Target, the copper binding protein from Candidatus Ishikawaella capsulata: MAYLTKEIYLMEVQSAIIVWCTVPDQATAEMLAKETLKEKITTCVTILPHVKSIYLWENNIVTSDELQMLFKGNACHQQELFKLIKKLHPYKLPEIFSILIDSGEAKYLTWLY

Starting nanobody, numbered sequentially along its chain: QVQLQESGGGLVQAGGSLRLSCAASGTTFSASSPGWYRQAPGKEREFVATIYTGGIIYYADSVKGRFTISRDNAKNTVYLQMNSLKPEDTAVYYCAVLPPYIRSTRYWGQGTQVTVSS

Computed backbone of the complex, before any changes:
């Protein structure tokens, strides 16, 4: 059990992540992508246009037209990436969370690292 | 409740300069992301410049080096200094602000006409 736990930690240091974050417009998406790439805390940023977010806010159903950002890179940069996105994001409480990439094509994952 | 009023538009010769102002009222938004957009006749509204949280300023490629956005938080006012104006800069210029809500709606001013004659 203990040596298995150490191996899991070592695997996690070399893990890839996708950070999910919604933004209000293309200009914001491009600004966040460029700033995070300049800091080398993400490797690839994918922008999905024309998404809708539907949610309850102050007892009303709200619909927002947004873009979905996917920041892909090494998990070791996760906290720095969260902090920079939050610092620059125009929302007071932006959507920022990560998903571990369980597996992928080996050369692609090596490039993300 | 948020209201935006643009001023400073007008007719100018190519190569000239104008400074647009936008005053906000309603509530004070020190953490807002104010910006400028423009719409030429028969075209879609296009992005010009925005000041993002953290002080990052972003410009459309077509105006980089010629336009400068700035803000005076004490006066709740955002500015657009437009230099080296071209006829293709002719448009209605709109002030916009994205309030710092969880997921917010952008508020727009009524616009000010800028006309650049050749």
């Amino acid at each position: 059990m203990a040596y298995l736990t150490k191996e899991i930690y070592l695997m996690e240091v070399q893990s890839a992540i996708i950070v999910w974050c919604t933004v209000p417009d293309q200009a914001t998406a491009e600004m966040l992508a460029k700033e995070t790439l300049k800091e080398k805390i993400t490797t690839c940023v994918t922008i999905l246009p024309h998404v809708k977010s539907i949610y309850l806010w102050e007892n009303n159903i709200v619909t927002s037209d947004e873009l979905q950002m996917l920041f892909k890179g090494n998990a070791c940069h996760q906290q720095e990436l969260f902090k920079l996105i939050k610092k620059l994001h125009p929302y007071k409480l932006p959507e920022i969370f990560s998903i571990l990439i369980d597996s992928g094509e080996a050369k692609y994952l090596t490039w993300l690292y | 409740q948020v209201q935006l009023q643009e001023s400073g538009g007008g007719l100018v010769q190519a190569g000239g300069s104008l400074r647009l102002s936008c005053a906000a009222s309603g509530t004070t938004f020190s953490a807002s992301s104010p910006g400028w957009y423009r719409q030429a006749p028969g075209k879609e509204r296009e992005f010009v410049a925005t000041i993002y949280t953290g002080g990052i300023i972003y410009y459309a490629d077509s105006v980089k080096g010629r336009f400068t956005i700035s803000r005076d938080n004490a006066k709740n006012t955002v500015y657009l200094q437009m230099n080296s104006l071209k006829p293709e800069d002719t448009a209605v210029y709109y002030c916009a602000v994205l309030p710092p809500y969880i997921r917010s709606t952008r508020y727009w001013g009524q616009g000010t006409q800028v006309t650049v004659s050749s």

Every structure and outcome here is a computed prediction, and none comes from an experiment.

## Mutant 1

Q: Is Tyr101Gly likely to improve, impair or maintain binding?

A: It is predicted to impair binding. Tyr101, in the nanobody's CDR3 loop, shares a backbone-to-backbone hydrogen bond with target Lys92, and the mutant has no reliable pose. Glycine could form that bond too, so added loop flexibility may be the problem.

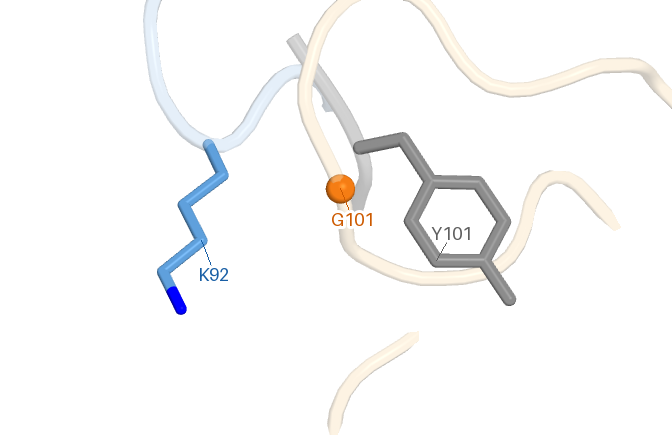
Tyr101Gly beside target Lys92, with the old side chain gray, the new residue orange and the target blue. Dashes in these pictures mark polar contacts in a single prediction; only those that persist from model to model count as bonds in the text.

## Mutant 2

Q: Does Ser33Asp/Thr53Ser/Ile102Trp make the nanobody bind better?

A: No, predicted binding is worse, and its placement becomes uncertain. Originally Ser33 (CDR1) and Thr53 (CDR2) graze the target around Pro90, while Ile102 (CDR3) rests against target Trp57 and Leu93. Tryptophan may crowd that spot, but no substitution is tested alone.

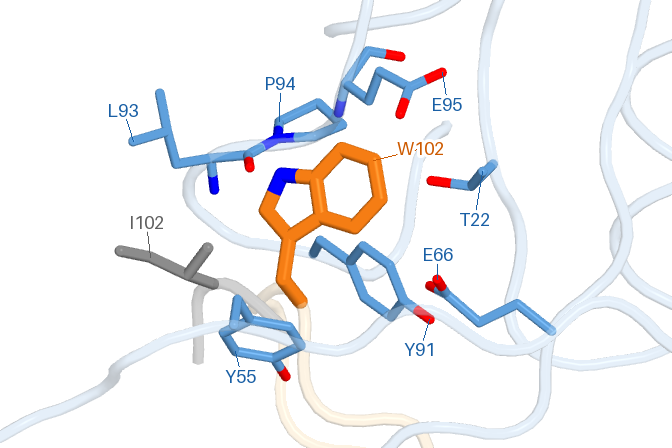
Ile102Trp laid onto the earlier pose, near target Tyr55, Tyr91 and Leu93.

## Mutant 3

Q: Is Arg103Val neutral for binding?

A: No, it is predicted to be detrimental. Arg103 in CDR3 forms salt bridges with target Glu66 and Glu95, hydrogen-bonds to Thr22 and lies against Tyr55. Short, uncharged valine cannot supply those polar contacts, which may explain why no clear pose emerges.

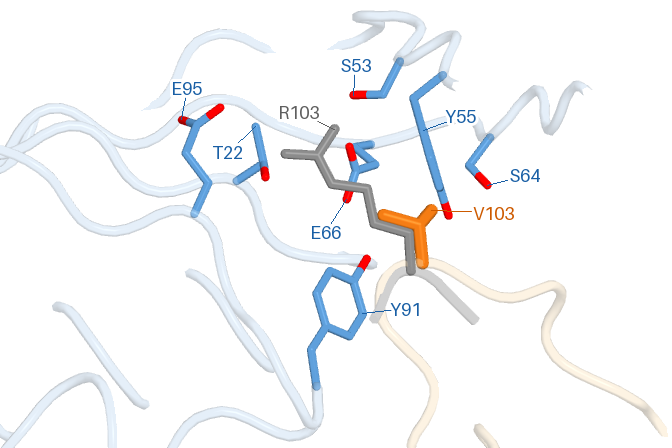
Arg103Val among target Thr22, Tyr55, Glu66 and Glu95.

## Mutant 4

Q: Should Tyr52Leu be carried forward?

A: No; it undermines predicted binding. Tyr52 in CDR2 hydrogen-bonds to both the backbone and side chain of target Thr28 and leans on Met31. Leucine has neither the hydroxyl nor the ring, and the mutant fails to dock convincingly.

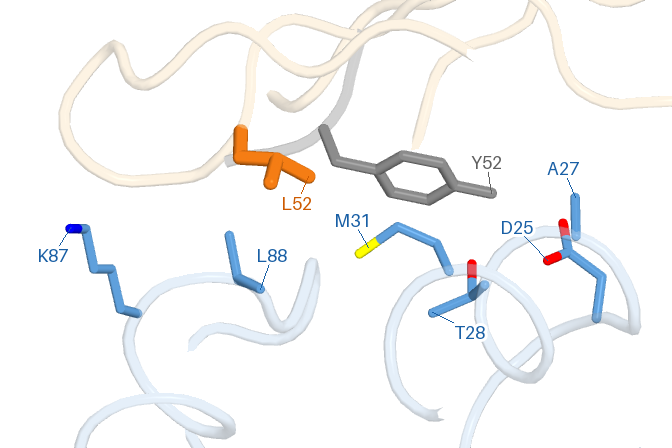
Tyr52Leu near target Thr28 and Met31.

## Mutant 5

Q: Does Ser33Asp/Thr53Val/Arg106Glu raise, lower or preserve binding?

A: It lowers predicted binding, leaving no dependable pose. Ser33 and Thr53 only skim the target, but Arg106 in CDR3 forms a salt bridge with target Asp25. Glutamate would plausibly repel that aspartate, though the other substitutions may contribute.

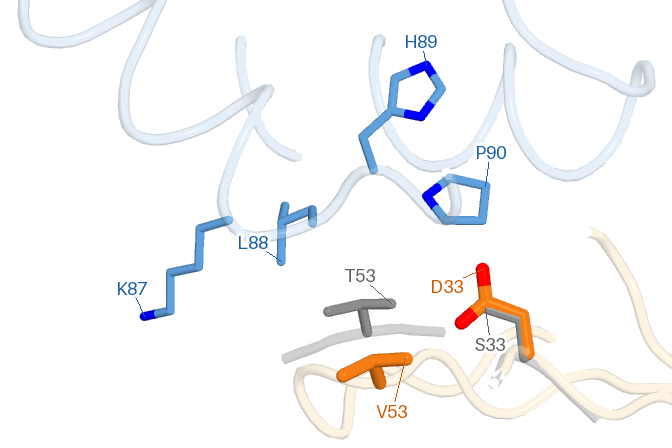
Thr53Val and Ser33Asp laid onto the earlier pose, beside target Lys87 through Pro90.

## Mutant 6

Q: Which way does Tyr101Ile shift affinity?

A: Neither way; predicted affinity is about the same, and the starting design stays. The backbone bond to target Lys92 gives way to faint contact with Tyr91 and Lys92. Neither that bond nor the ring seems essential, which fits flexibility as glycine's drawback.

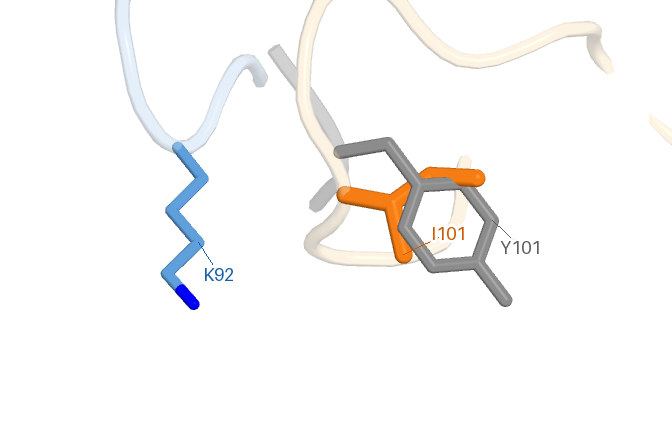
Tyr101Ile beside target Lys92.

## Mutant 7

Q: Is Arg106His likely to improve, impair or maintain binding?

A: It is predicted to improve binding, and this becomes the best design so far. Histidine replaces the salt bridge to target Asp25 with a hydrogen bond and close packing, so a compact polar ring may fit this loop better. CDR3 also settles differently: Pro100 now bonds to target Lys92, and Arg103 trades its earlier contacts for a backbone hydrogen bond to target Tyr91.

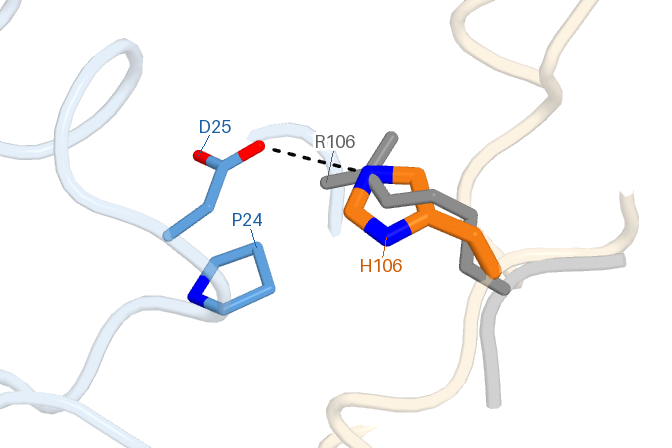
Arg106His beside target Pro24 and Asp25.

## Mutant 8

Q: With His106 in place, does Ile56Asn strengthen binding?

A: No, predicted binding is far worse. Ile56 in CDR2 sits against target Leu88, and with asparagine the complex is poorly defined. A polar amide probably suits this hydrophobic patch badly.

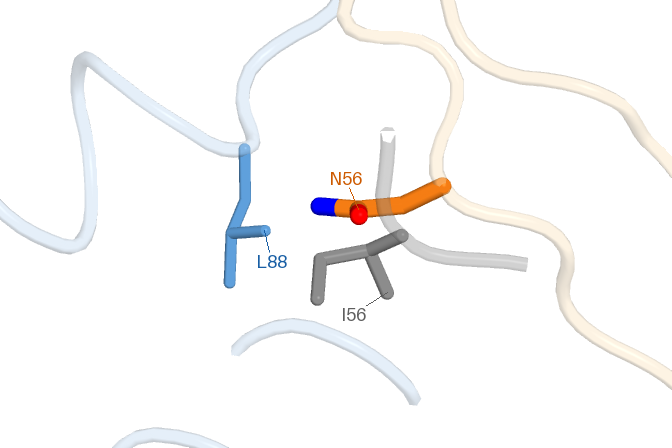
Ile56Asn beside target Leu88.

## Mutant 9

Q: Is Arg103Ala a neutral change?

A: No, it harms modelled binding and leaves the pose in doubt. Alanine could keep the backbone bond to target Tyr91, so that contact does not explain the loss.

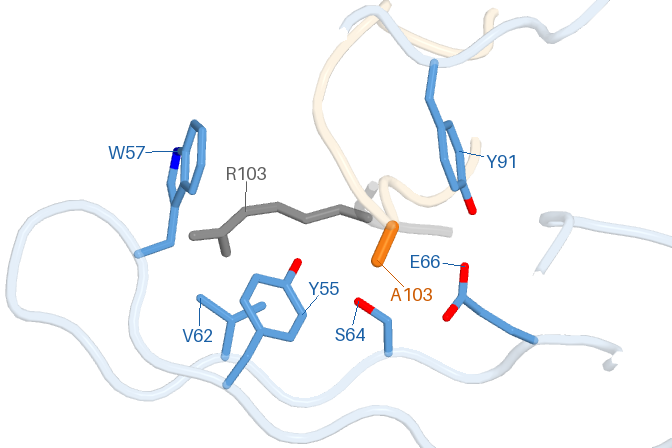
Arg103Ala near target Tyr55, Trp57 and Tyr91.

## Mutant 10

Q: Should Pro100Leu join the design?

A: No; it is expected to weaken binding. Pro100 pairs its backbone with that of target Lys92, whereas the mutant finds no settled position. Proline's rigid ring may hold CDR3 in the shape this pairing needs.

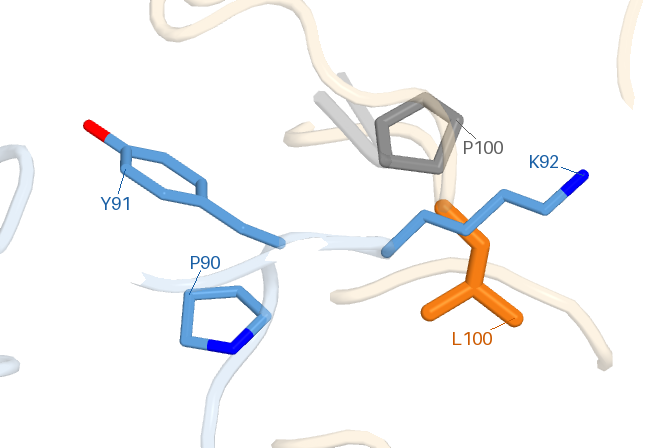
Pro100Leu beside target Pro90, Tyr91 and Lys92.

## Mutant 11

Q: Does Ile102Thr raise, lower or preserve binding?

A: It lowers computed binding. Ile102 brushes target Tyr55, Tyr91 and Leu93, while the smaller, more polar threonine brushes only Tyr91. Even light hydrophobic contact appears useful here.

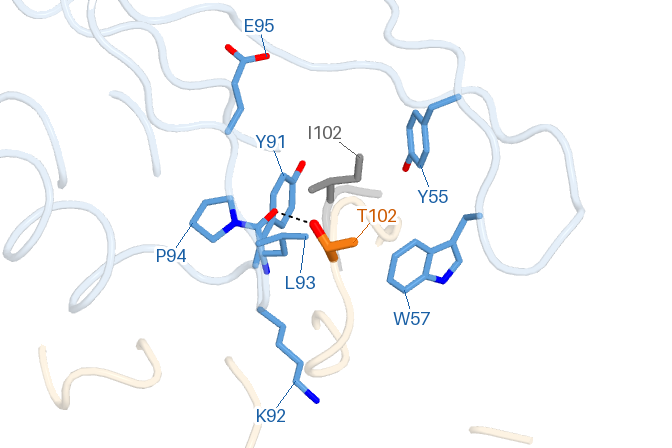
Ile102Thr near target Tyr55, Tyr91 and Leu93.

## Mutant 12

Q: In which direction does Arg103Tyr move affinity?

A: Sharply downward, by prediction. Where arginine's backbone bonds to target Tyr91, tyrosine yields no trustworthy pose. A stiff, uncharged ring may be a poor stand-in for a flexible, charged chain.

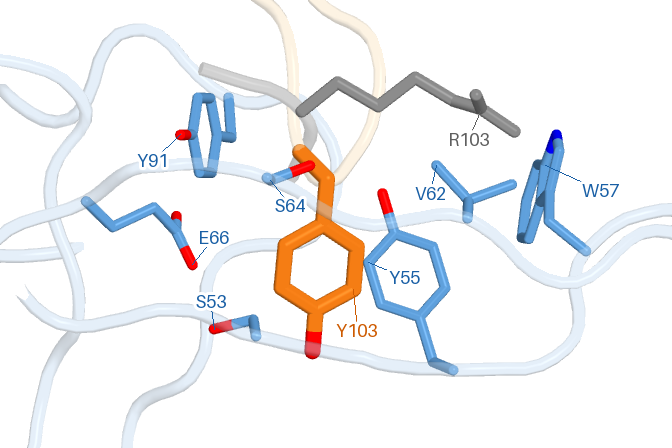
Arg103Tyr near target Tyr55, Trp57, Glu66 and Tyr91.

## Mutant 13

Q: On the design carrying His106, does Tyr52Leu improve, impair or maintain binding?

A: It greatly impairs predicted binding. Here Tyr52 hydrogen-bonds to target Thr28 and nestles against Thr28, Met31 and Pro90. Leucine again leaves the docking uncertain, suggesting that hydrophobicity alone is not enough.

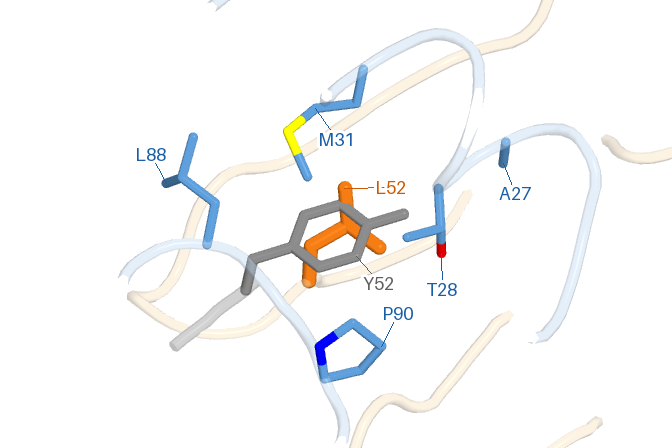
Tyr52Leu among target Thr28, Met31 and Pro90.

## Mutant 14

Q: Does Gly54Ile/Tyr58Glu/Pro100Ser give better binding?

A: No, it is predicted to bind far worse, with no clear pose. In CDR2, Gly54 grazes target Lys87, and Tyr58 covers target Met31 while hydrogen-bonding to Lys34. Losing that ring, or proline's rigidity beside target Lys92, could matter, but the effects cannot be separated.

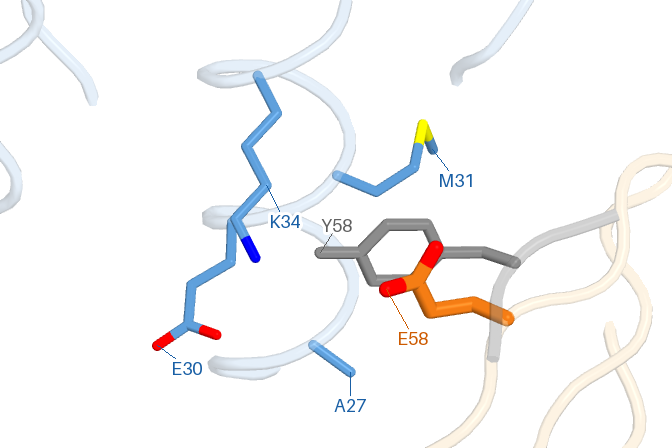
Tyr58Glu near target Glu30, Met31 and Lys34.

## Mutant 15

Q: Is Arg103Met neutral as far as binding goes?

A: No, it is predicted to be highly detrimental, and the pose with the backbone bond to target Tyr91 is no longer assured. Methionine keeps much of arginine's length but, like valine, alanine and tyrosine, lacks its charge. That charged tip may be what counts.

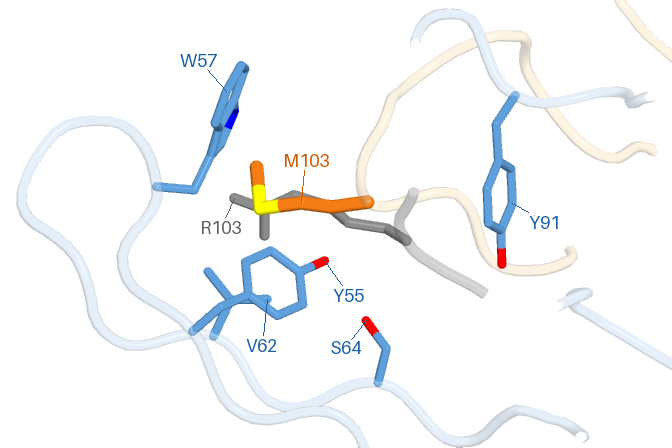
Arg103Met near target Tyr55, Trp57 and Tyr91.

## Mutant 16

Q: Should Ser104Tyr be carried forward?

A: No; it severely undermines modelled binding. Ser104 in CDR3 lightly touches target Pro24, Ser64 and Tyr91. The mutant cannot be placed reliably, perhaps because a broad, rigid ring does not fit between them.

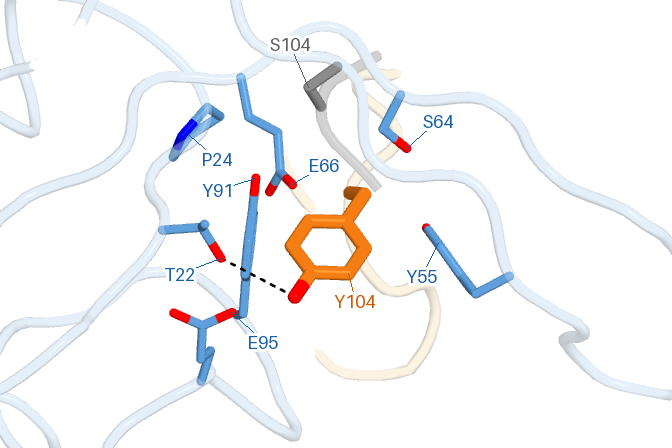
Ser104Tyr among target Pro24, Ser64 and Tyr91.

## Mutant 17

Q: Does Ile56Phe raise, lower or preserve binding?

A: It raises predicted binding and joins His106 in the best design so far. Phenylalanine keeps the contact with target Leu88 and also reaches Met31 and Glu35, probably covering this helical surface more fully. Elsewhere, nanobody Ser104 now packs against target Tyr91.

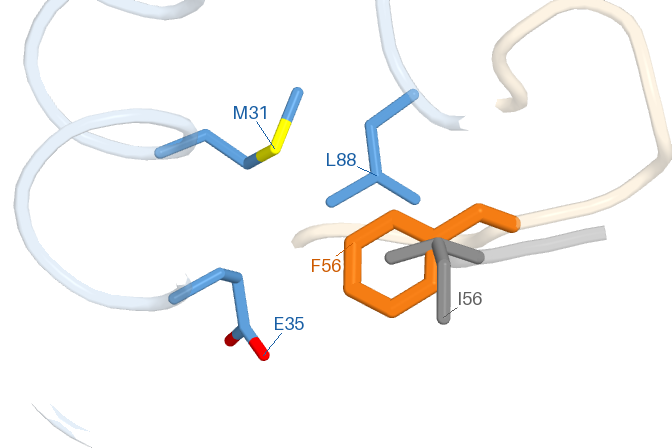
Ile56Phe among target Met31, Glu35 and Leu88.

## Mutant 18

Q: Which way does Gly54Ala/Leu98Ile/Ser104Met shift affinity?

A: Strongly upward, by prediction, and all three are kept. Ile98 in CDR3 meets target Pro24 and Pro90 as leucine does. Position 54 still has no steady contact, and Met104 gives up serine's contact with target Tyr91.

Elsewhere, nanobody Pro100 gains a backbone bond to target Lys92, and both Pro100 and Tyr101 pack against that lysine. Nanobody Tyr37 loses its hydrogen bond to target Asp25, while Ile102 and Arg103 lose packing with target Trp57 and Tyr91, respectively. The gain may come from a reshaped CDR3, but the substituted residues' own contacts do not explain it, and none can take sole credit.

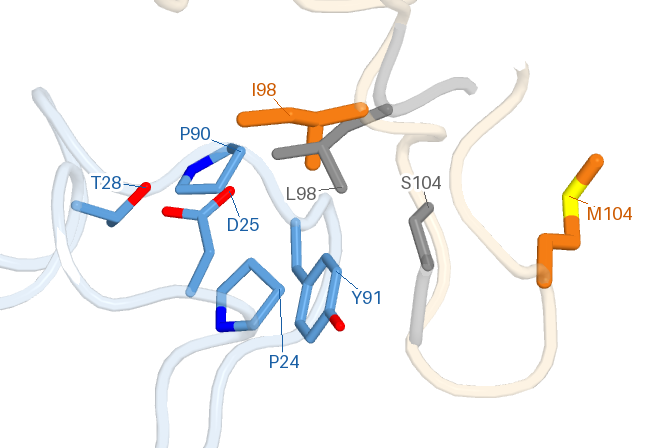
Leu98Ile and Ser104Met near target Pro24, Pro90 and Tyr91.

## The resulting design

The best design overall carries Gly54Ala/Ile56Phe/Leu98Ile/Ser104Met/Arg106His. It has a confidently modelled interface and is predicted to bind far better than the starting nanobody.

Its sequence: QVQLQESGGGLVQAGGSLRLSCAASGTTFSASSPGWYRQAPGKEREFVATIYTAGFIYYADSVKGRFTISRDNAKNTVYLQMNSLKPEDTAVYYCAVIPPYIRMTHYWGQGTQVTVSS

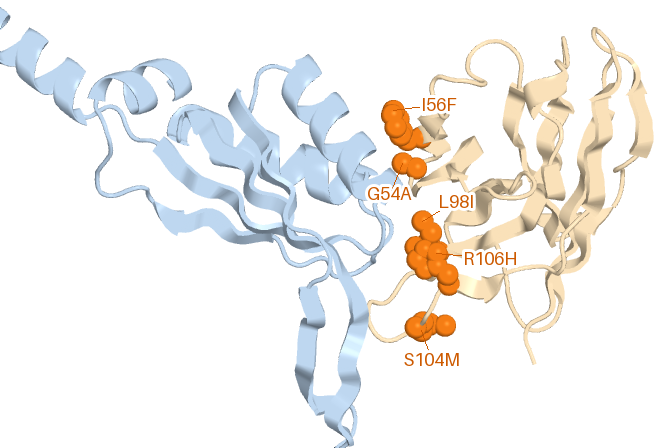
The final complex, with the target pale blue, the nanobody pale orange and the side chains that differ from the start as orange spheres.

## What this target wants from a binder

Against the target's helices, the predictions favor aromatic CDR2 residues gathered around Met31. Tyr52 adds a hydrogen bond to target Thr28, Tyr58 adds one to Lys34, and Phe56 extends to Glu35 and Leu88. Framework Phe47 rests on target Ala27.

Along the target's loops and strands, they favor a well-shaped CDR3: aliphatic Ile98 against target Pro24 and Pro90, rigid Pro100 at Lys92, hydrophobic Ile102 against Tyr55 and Tyr91, Arg103 along Tyr55 and Trp57, and compact, polar His106 at Asp25. Position 101 accepts tyrosine or isoleucine, at least in the starting design.

The predictions disfavor leucine at nanobody position 52 or 100, the polar residues tried at 56 and 102, glycine at 101, tyrosine at 104 and every tested replacement of Arg103. An acidic residue facing target Asp25 also looks risky, though it is tested only in combination.